# Designing a minibinder for a Mammaliicoccus nuclease-related domain-containing protein

The target is a nuclease-related domain-containing protein from Mammaliicoccus.

Target sequence: MNNNTEALYLKSLESRYDNDYETRNKLMRLEGELIVNKTLENINYVVYAHNLEFTVDKKFQVDFLIVHNNQISILEVKHYYGDFHFFNSYMQSSSNNTYPLPFMQLSIAKNNLQKLCNEININLPIQEYLIFSNPTFMAQSTIPNKSQVLLRSEFYKFSKLFQSFQVAKDKAILNQILQKQKRFSQQFKSIKKN

Starting binder sequence: MSEAEALRSMSEEEALDVGAEILRIRVELARILGSLLPLIRFVRLLRRAGRDPVTVFRKAFSPKDFEREVGMTYEEFVREVAR

Co-folded model of the target and the binder:
């Protein structure tokens, strides 16, 4: 692509991304996933994939899938900003907007992944985590199911939680699971070369 | 509460640290997308929050590192691109 064509393409992207709510929400989602991906990339010996889509009974998505020491963790990333109060089934921003707590969605994804793994004879425990990745996000009340939740301030725990001590075996397991995805999509490249 | 209000409500030191963290991510996002839009939106966000974009840029990157990642100086970016 020559310089004039590339400049026109980049300008077209800026015009498309500038003026709508969907574009803003997409940028916020990608920002959250990038923060989590960079955190995982910095772990010595981590085995994971990002932005996965599978079909068992129906289509389901997994933001991050980690295989570590004969267990599987799946992460759901939310990039909400500002102050939130938590209730049993929903959370509410200081602007009084309400959002369902995504534990039902995460539980459905876990159950679907368990079905897929059973079909390929992978009998490993699956743990699900809800990740709040925005550094401005503040919980103003007790978070229900906190053992399944990680805030940005808790990302220092990722290494102990997800480091693999059997990388070759965990990679083999991940590769079996990835063979069942409907479409493999990686939205990020590592920017750190060495 | 808007994202600008969240940043405005922080102490100056906290907003600088959080702003620098977000800026580093926004620079990488801009590279991935091939678009300066994430950075432009962030400069505008900092202005709405009453924070000086150049001060945040200096916290996040040396001038050389910013120029290498973005392809221009942060003064050029703030003046010409993110008005």
């Amino acid at each position: 692509m020559n310089n004039n064509t590339e400049a026109l393409y980049l300008k077209s992207l800026e015009s498309r991304y500038d003026n709508d709510y969907e574009t803003r929400n997409k940028l916020m989602r990608l920002e959250g996933e990038l923060i989590v991906n960079k955190t995982l990339e910095n772990i010595n010996y981590v085995v994971y994939a990002h932005n996965l889509e599978f079909t068992v009974d129906k289509k389901f998505q997994v933001d991050f899938l980690i295989v570590h020491n004969n267990q599987i963790s799946i992460l759901e990333v939310k990039h909400y900003y500002g102050d939130f109060h938590f209730f049993n089934s929903y959370m509410q921003s200081s602007s009084n907007n309400t959002y369902p707590l995504p534990f039902m969605q995460l539980s459905i994804a876990k159950n679907n992944l368990q079905k897929l793994c059973n079909e390929i004879n992978i009998n490993l425990p699956i743990q699900e985590y809800l990740i709040f990745s925005n550094p401005t996000f503040m919980a103003q009340s007790t978070i229900p199911n906190k053992s399944q939740v990680l805030l940005r301030s808790e990302f220092y725990k990722f290494s102990k939680l997800f480091q693999s001590f059997q990388v070759a075996k965990d990679k083999a397991i991940l590769n079996q699971i990835l063979q069942k995805q409907k479409r493999f999509s990686q939205q990020f490249k590592s920017i750190k070369k060495n | 509460m808007s994202e600008a209000e969240a940043l405005r409500s922080m102490s100056e030191e906290e907003a600088l640290d959080v702003g620098a963290e977000i800026l580093r991510i926004r620079v990488e996002l801009a590279r991935i997308l091939g678009s300066l839009l994430p950075l432009i939106r962030f400069v505008r966000l900092l202005r709405r929050a009453g924070r000086d974009p150049v001060t945040v840029f200096r916290k996040a990157f040396s001038p050389k590192d910013f120029e290498r990642e973005v392809g221009m100086t942060y003064e050029e970016f703030v003046r010409e691109v993110a008005r």

All structures and binding effects described here are computed predictions, and none has been measured.

## The binder's periphery and its first two helices

Problem 1. The starting binder is the first template, the design to beat. Its Lys64, in helix 5, has no stable contact with the target. What does Lys64→Glu do?

Solution. Predicted affinity stays about level, and the template is kept. Glu64 makes no lasting contact either, which probably explains why the charge reversal is tolerated. Elsewhere, binder Arg26 loses its packing against target Glu31, and binder Arg41 its hydrogen bond to the backbone of target Asp18, at no evident cost.

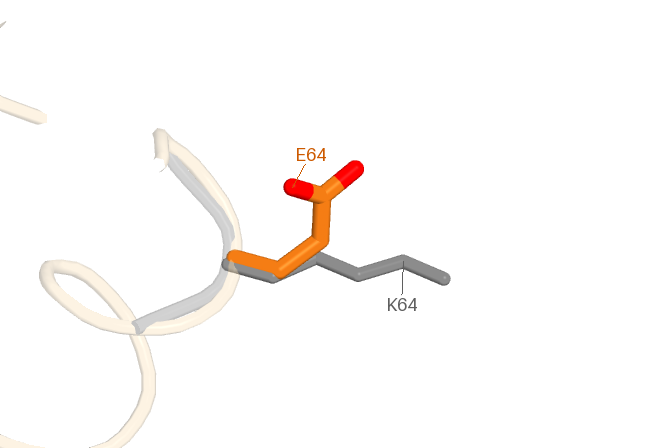
Lys64→Glu, with the old binder laid onto the new pose, the old side chain gray and the new one orange; target residues, blue in other close-ups, are too distant to appear. Dashes in these pictures mark polar contacts in a single prediction; the text counts only contacts that most of the models share.

Problem 2. Binder Glu28, in helix 2, rests against target Leu34 and Lys38 and forms a salt bridge with the lysine. How does Glu28→Arg fare?

Solution. The result is a large predicted loss, and the binder can no longer be placed reliably on the target. Arginine likely turns an attraction to target Lys38 into a repulsion while adding bulk.

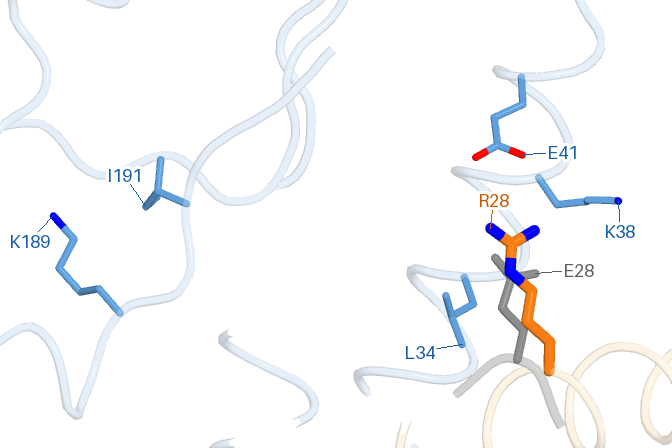
Glu28→Arg, with target Leu34, Lys38, Glu41, Lys189 and Ile191.

Problem 3. In helix 1, binder Glu3 lies against target Tyr81. What follows from Glu3→Phe?

Solution. Predicted affinity falls sharply, and no dependable bound arrangement emerges. Although two aromatic rings can pair well, this site may lack room for a rigid ring or may need a polar group.

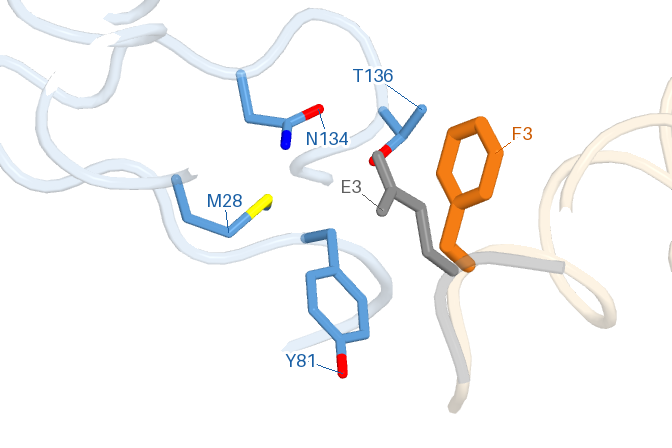
Glu3→Phe laid onto the earlier pose, with target Met28, Tyr81, Asn134 and Thr136.

Problem 4. Binder Leu29, in helix 2, touches target Leu30 and Glu31. What is the effect of Leu29→Trp?

Solution. This substitution brings a large predicted loss, so the starting binder remains the template. The variant's position on the target is uncertain. Tryptophan is plausibly too big for the space where the binder and target helices meet.

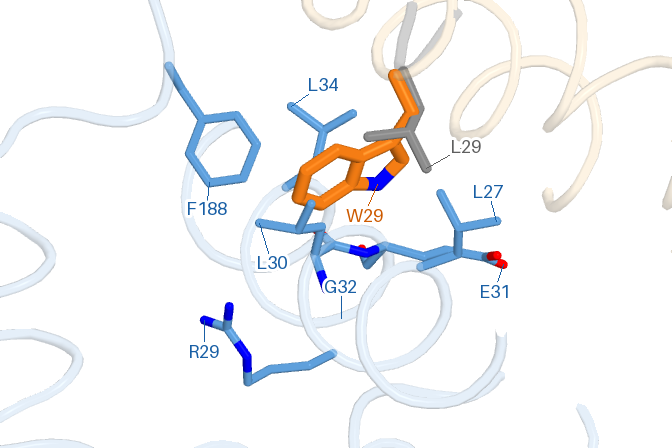
Leu29→Trp laid onto the earlier pose, with target residues including Leu27, Leu30, Glu31, Leu34 and Phe188.

## Helix 3 and the surface around target Glu31

Problem 5. Binder Leu45, in helix 3, makes no persistent contact with the target. Does Leu45→Asp change anything?

Solution. Predicted affinity rises, and Asp45 enters the template. It has no stable target partner either, but other contacts change. The backbone of binder Met1 gains a hydrogen bond to target Tyr81, and binder Glu3 gains one to target Asn134 while nearing the like charge of target Glu31. Binder Ile25 loses touch with target Leu34. A small adjustment of the whole binder may be responsible, since local contacts do not explain the gain.

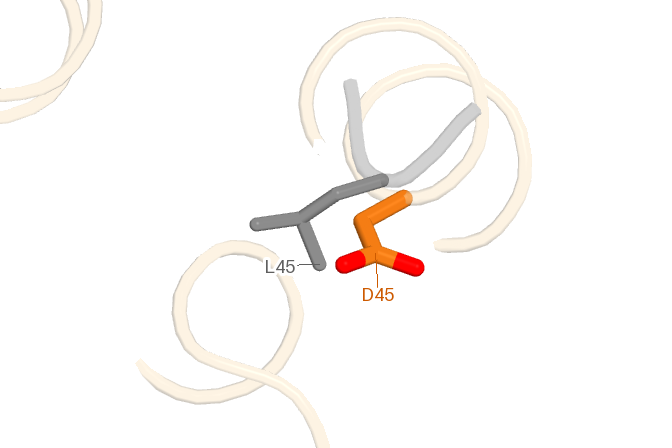
Leu45→Asp, with no target residue near enough to draw.

Problem 6. In this template, binder Leu29 sits against target Glu31 and Leu34. How does its isomer perform in Leu29→Ile?

Solution. It gives a predicted loss, and leucine stays. Ile29 keeps both partners and adds target Leu30, while binder Ile25 and Pro38 pick up target Leu34 and Leu27, respectively. However, binder Leu33 leaves target Ala7, and binder Ser35 loses a hydrogen bond to target Glu14. Together with the tryptophan result, this suggests that leucine's shape matters here. Isoleucine branches closer to the backbone and may seat the helix differently.

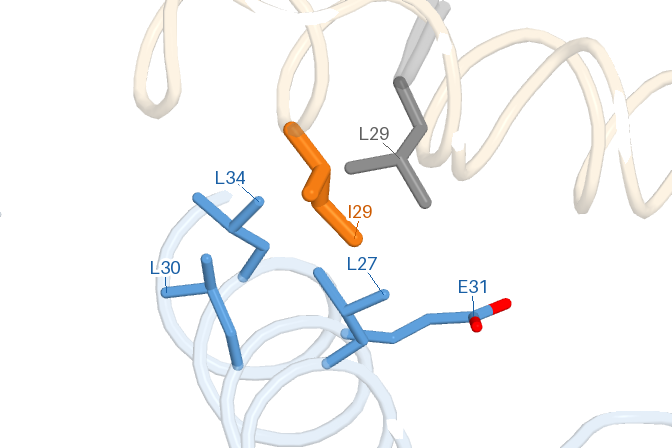
Leu29→Ile, with target Leu27, Leu30, Glu31 and Leu34.

Problem 7. Binder Arg26, in helix 2, lies along target Glu31 and forms a salt bridge with it. What happens with Arg26→Met?

Solution. Predicted affinity falls steeply, leaving no trustworthy model of the complex. Methionine offers a long, flexible side chain but no charge, so the missing salt bridge is the likely cause.

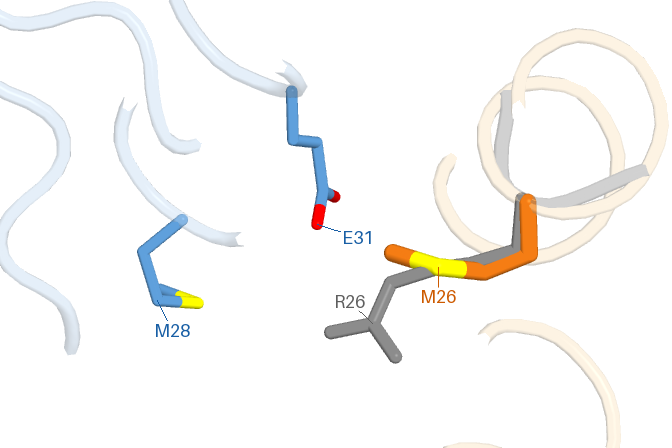
Arg26→Met laid onto the earlier pose, with target Met28 and Glu31.

Problem 8. Next door, binder Ile25 contacts target Glu31 and Ile35. What does Ile25→Thr bring?

Solution. This round yields a predicted gain, and Thr25 joins Asp45 in the template. Threonine touches the same target residues, but the binder shifts, giving up the contact of its Leu33 with target Ala7 and the hydrogen bond of its Ser35 to target Glu14. A smaller, partly polar side chain may settle more comfortably beside the glutamate. The same contacts disappear in round 6, so their loss alone is unlikely to explain that result.

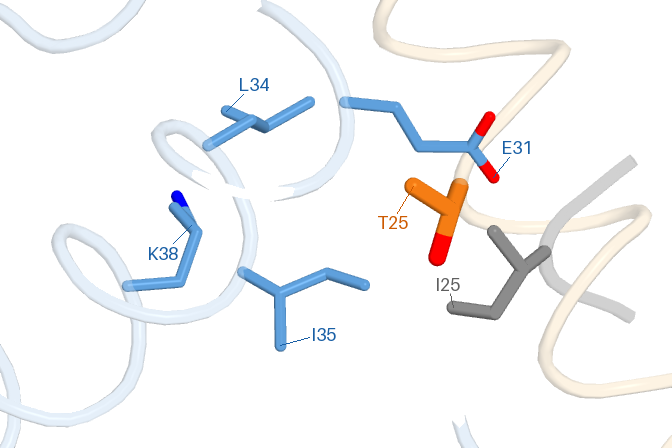
Ile25→Thr, with target Glu31, Leu34, Ile35 and Lys38.

## Charged side chains beside the target's loops

Problem 9. Binder Glu3 now touches target Tyr81, hydrogen-bonds to target Asn134 and sits near the negative charge of target Glu31. How does Glu3→Arg turn out?

Solution. A large predicted loss follows, with no convincing placement of the binder. Arginine might be expected to pair with target Glu31, but like phenylalanine it lacks glutamate's compact, hydrogen-bond-accepting tip. That fit near target Asn134 may outweigh the nearby repulsion.

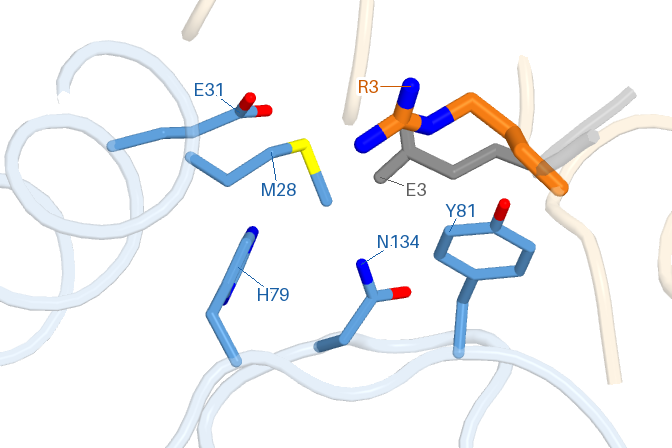
Glu3→Arg laid onto the earlier pose, with target Met28, Glu31, His79, Tyr81 and Asn134.

Problem 10. Binder Glu21, in helix 2, meets target Pro135 and forms a salt bridge with target Arg152. What comes of Glu21→Lys?

Solution. Predicted affinity falls a long way, and the template keeps Glu21. No bound position is well supported, probably because lysine breaks the salt bridge and sets a positive charge opposite target Arg152.

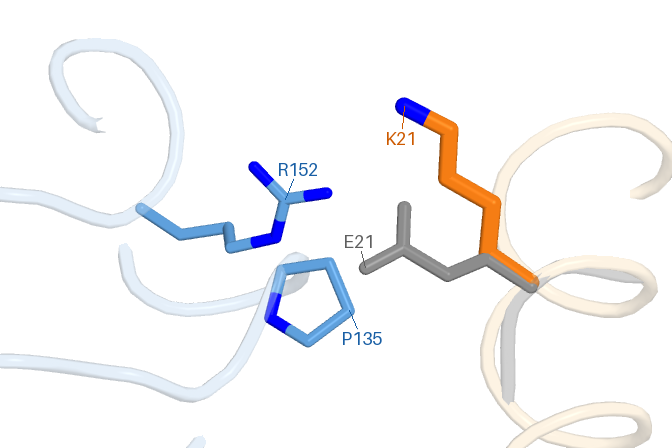
Glu21→Lys laid onto the earlier pose, with target Pro135 and Arg152.

## The target's Arg24 patch, nonpolar contacts and the periphery

Problem 11. In helix 3, binder Arg41 lies against target Arg24, with their positive charges close together. What does Arg41→Leu do?

Solution. It produces a large predicted gain, and Leu41 is carried forward with Thr25 and Asp45. Leucine nestles against target Asp18 and Arg24. Binder Asp45 now forms a salt bridge with target Arg24, and binder Arg48 forms one with target Asp18, though it also approaches target Arg24. Removing the charge at position 41 seems to relieve repulsion and let neighboring charges pair up.

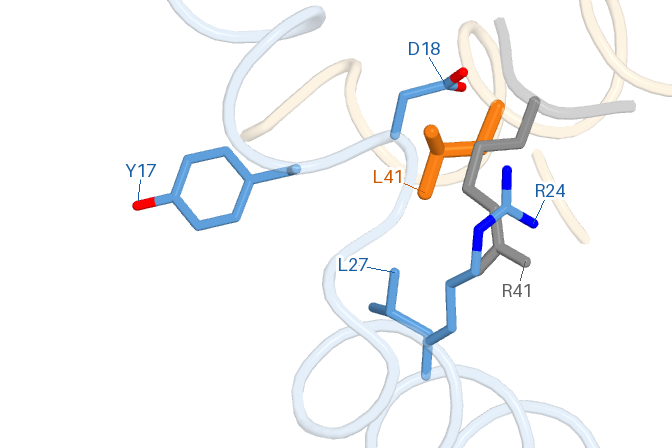
Arg41→Leu, with target Tyr17, Asp18, Arg24 and Leu27.

Problem 12. Binder Ala6, in helix 1, touches target Thr136. How does Ala6→Val compare with the template?

Solution. Predicted affinity is essentially unchanged, so alanine remains. Valine reaches target Gly82 as well as Thr136. The site apparently has room for a larger group but offers little in return.

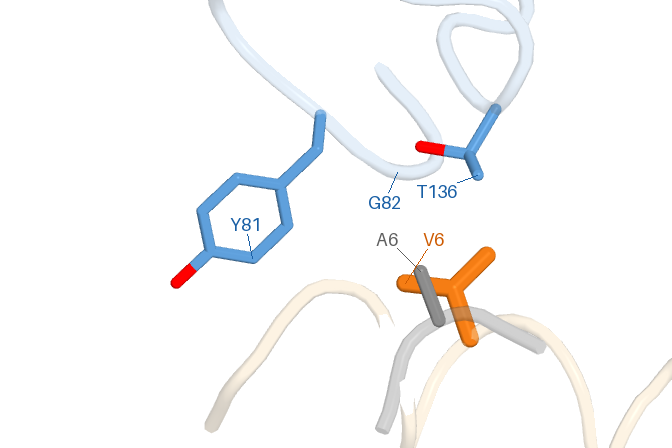
Ala6→Val, with target Tyr81, Gly82 and Thr136.

Problem 13. Binder Ile32, in helix 2, meets a hydrophobic cluster of target Leu34, Phe188 and Ile191. What results from Ile32→Val?

Solution. There is no clear predicted gain or loss, and the template retains isoleucine. The shorter valine reaches only target Phe188, which suggests that the other contacts from this position contribute little.

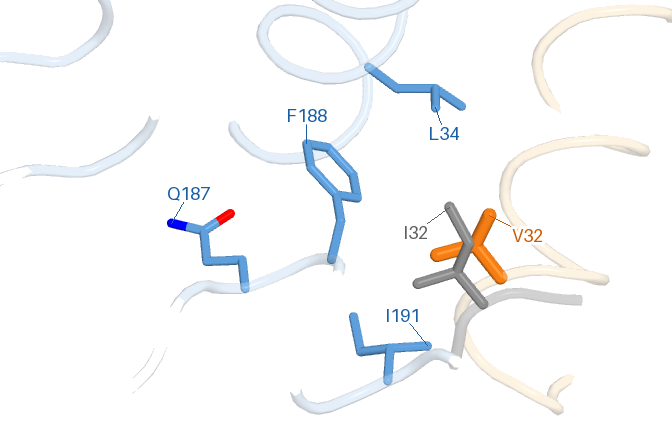
Ile32→Val, with target Leu34, Gln187, Phe188 and Ile191.

Problem 14. Binder Glu69, in helix 5, has no regular partner on the target. What is the outcome of Glu69→Leu?

Solution. Predicted affinity holds roughly steady, and the substitution is not adopted. Leucine does not engage the target either, so this position is probably too remote to matter much.

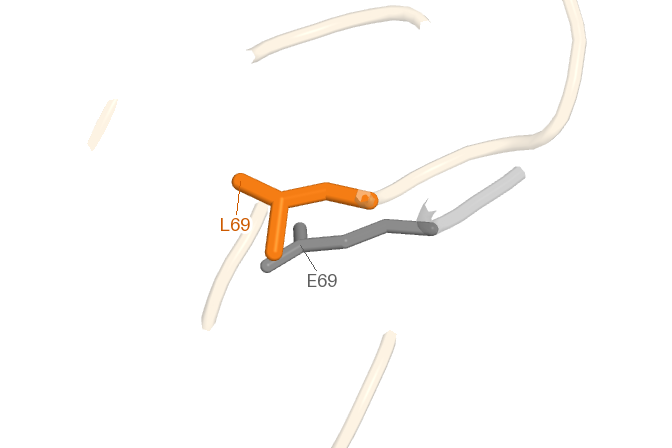
Glu69→Leu, with no target residue within drawing range.

Problem 15. Binder Leu41 rests against target Asp18 and Arg24. How does Leu41→Glu fare?

Solution. Predicted affinity falls, and Leu41 stays. Glutamate forms a salt bridge with target Arg24, but leucine's packing is gone, as is a salt bridge between binder Arg44 and target Asp18. Leucine outperforms both charged residues tried here, perhaps because either charge meets a like charge in this mixed patch.

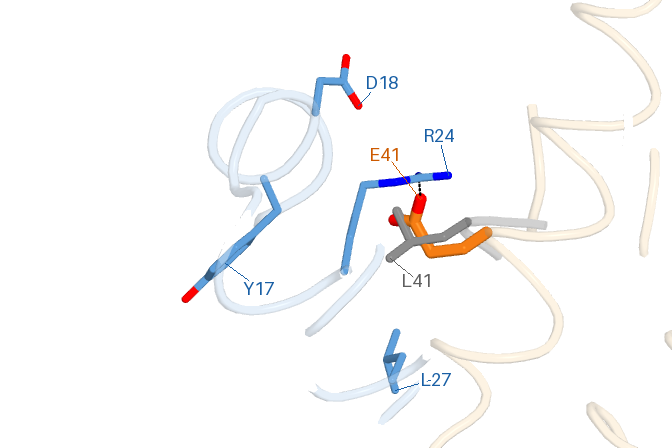
Leu41→Glu, with target Tyr17, Asp18, Arg24 and Leu27.

Problem 16. Binder Ile22, in helix 2, leans on target Pro135. What happens with Ile22→Gln?

Solution. The round ends in a predicted loss, and isoleucine is kept. Glutamine only grazes target Glu31, Asn134, Pro135 and Thr136. Binder Glu3 and Ala6 lose contact with target Met28 and Thr136, respectively, and the salt bridge from binder Arg44 to target Asp18 disappears. A nonpolar side chain against the proline ring likely helps steady the wider interface.

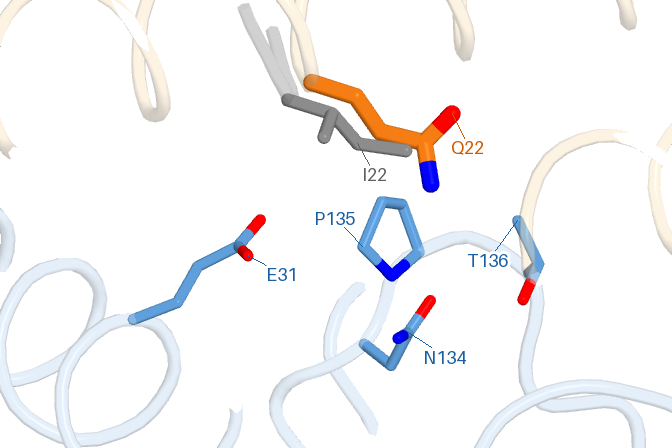
Ile22→Gln, with target Glu31, Asn134, Pro135 and Thr136.

## The whole interface

The best design combines Ile25→Thr, Arg41→Leu and Leu45→Asp. It shows a large predicted gain over the start, and its interface is modelled with confidence.

Final binder sequence: MSEAEALRSMSEEEALDVGAEILRTRVELARILGSLLPLILFVRDLRRAGRDPVTVFRKAFSPKDFEREVGMTYEEFVREVAR

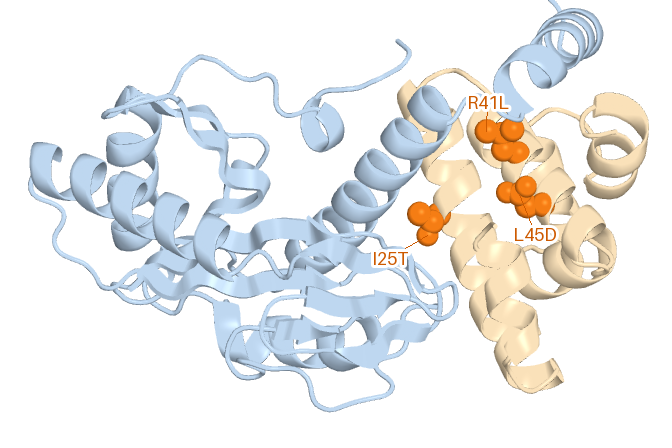
The final complex, with the target pale blue, the binder pale orange and the side chains that differ from the start as orange spheres.

In binder helix 2, the predictions favor complementary charges: Glu21 for target Arg152 and Arg26 for target Glu31. Binder Glu28 is also preferred to arginine, although its starting salt bridge with target Lys38 is absent from the final model. The same helix does best with nonpolar Ile22 on target Pro135, small Thr25 beside target Glu31 and Ile35, and Leu29 against target Leu30 and Leu34. Either isoleucine or valine serves at binder position 32, facing target Phe188.

In helix 3, they favor uncharged Leu41 against target Asp18 and Arg24, with binder Asp45 pairing with that arginine and binder Arg44 and Arg48 with that aspartate. In helix 1, they favor Glu3 beside target Tyr81 and Asn134.

To preserve predicted affinity, avoid charge reversals at binder positions 3, 21 and 28, loss of the charge at 26, aromatic bulk at 3 or 29, isoleucine at 29, polar glutamine at 22, and a charge of either sign at 41.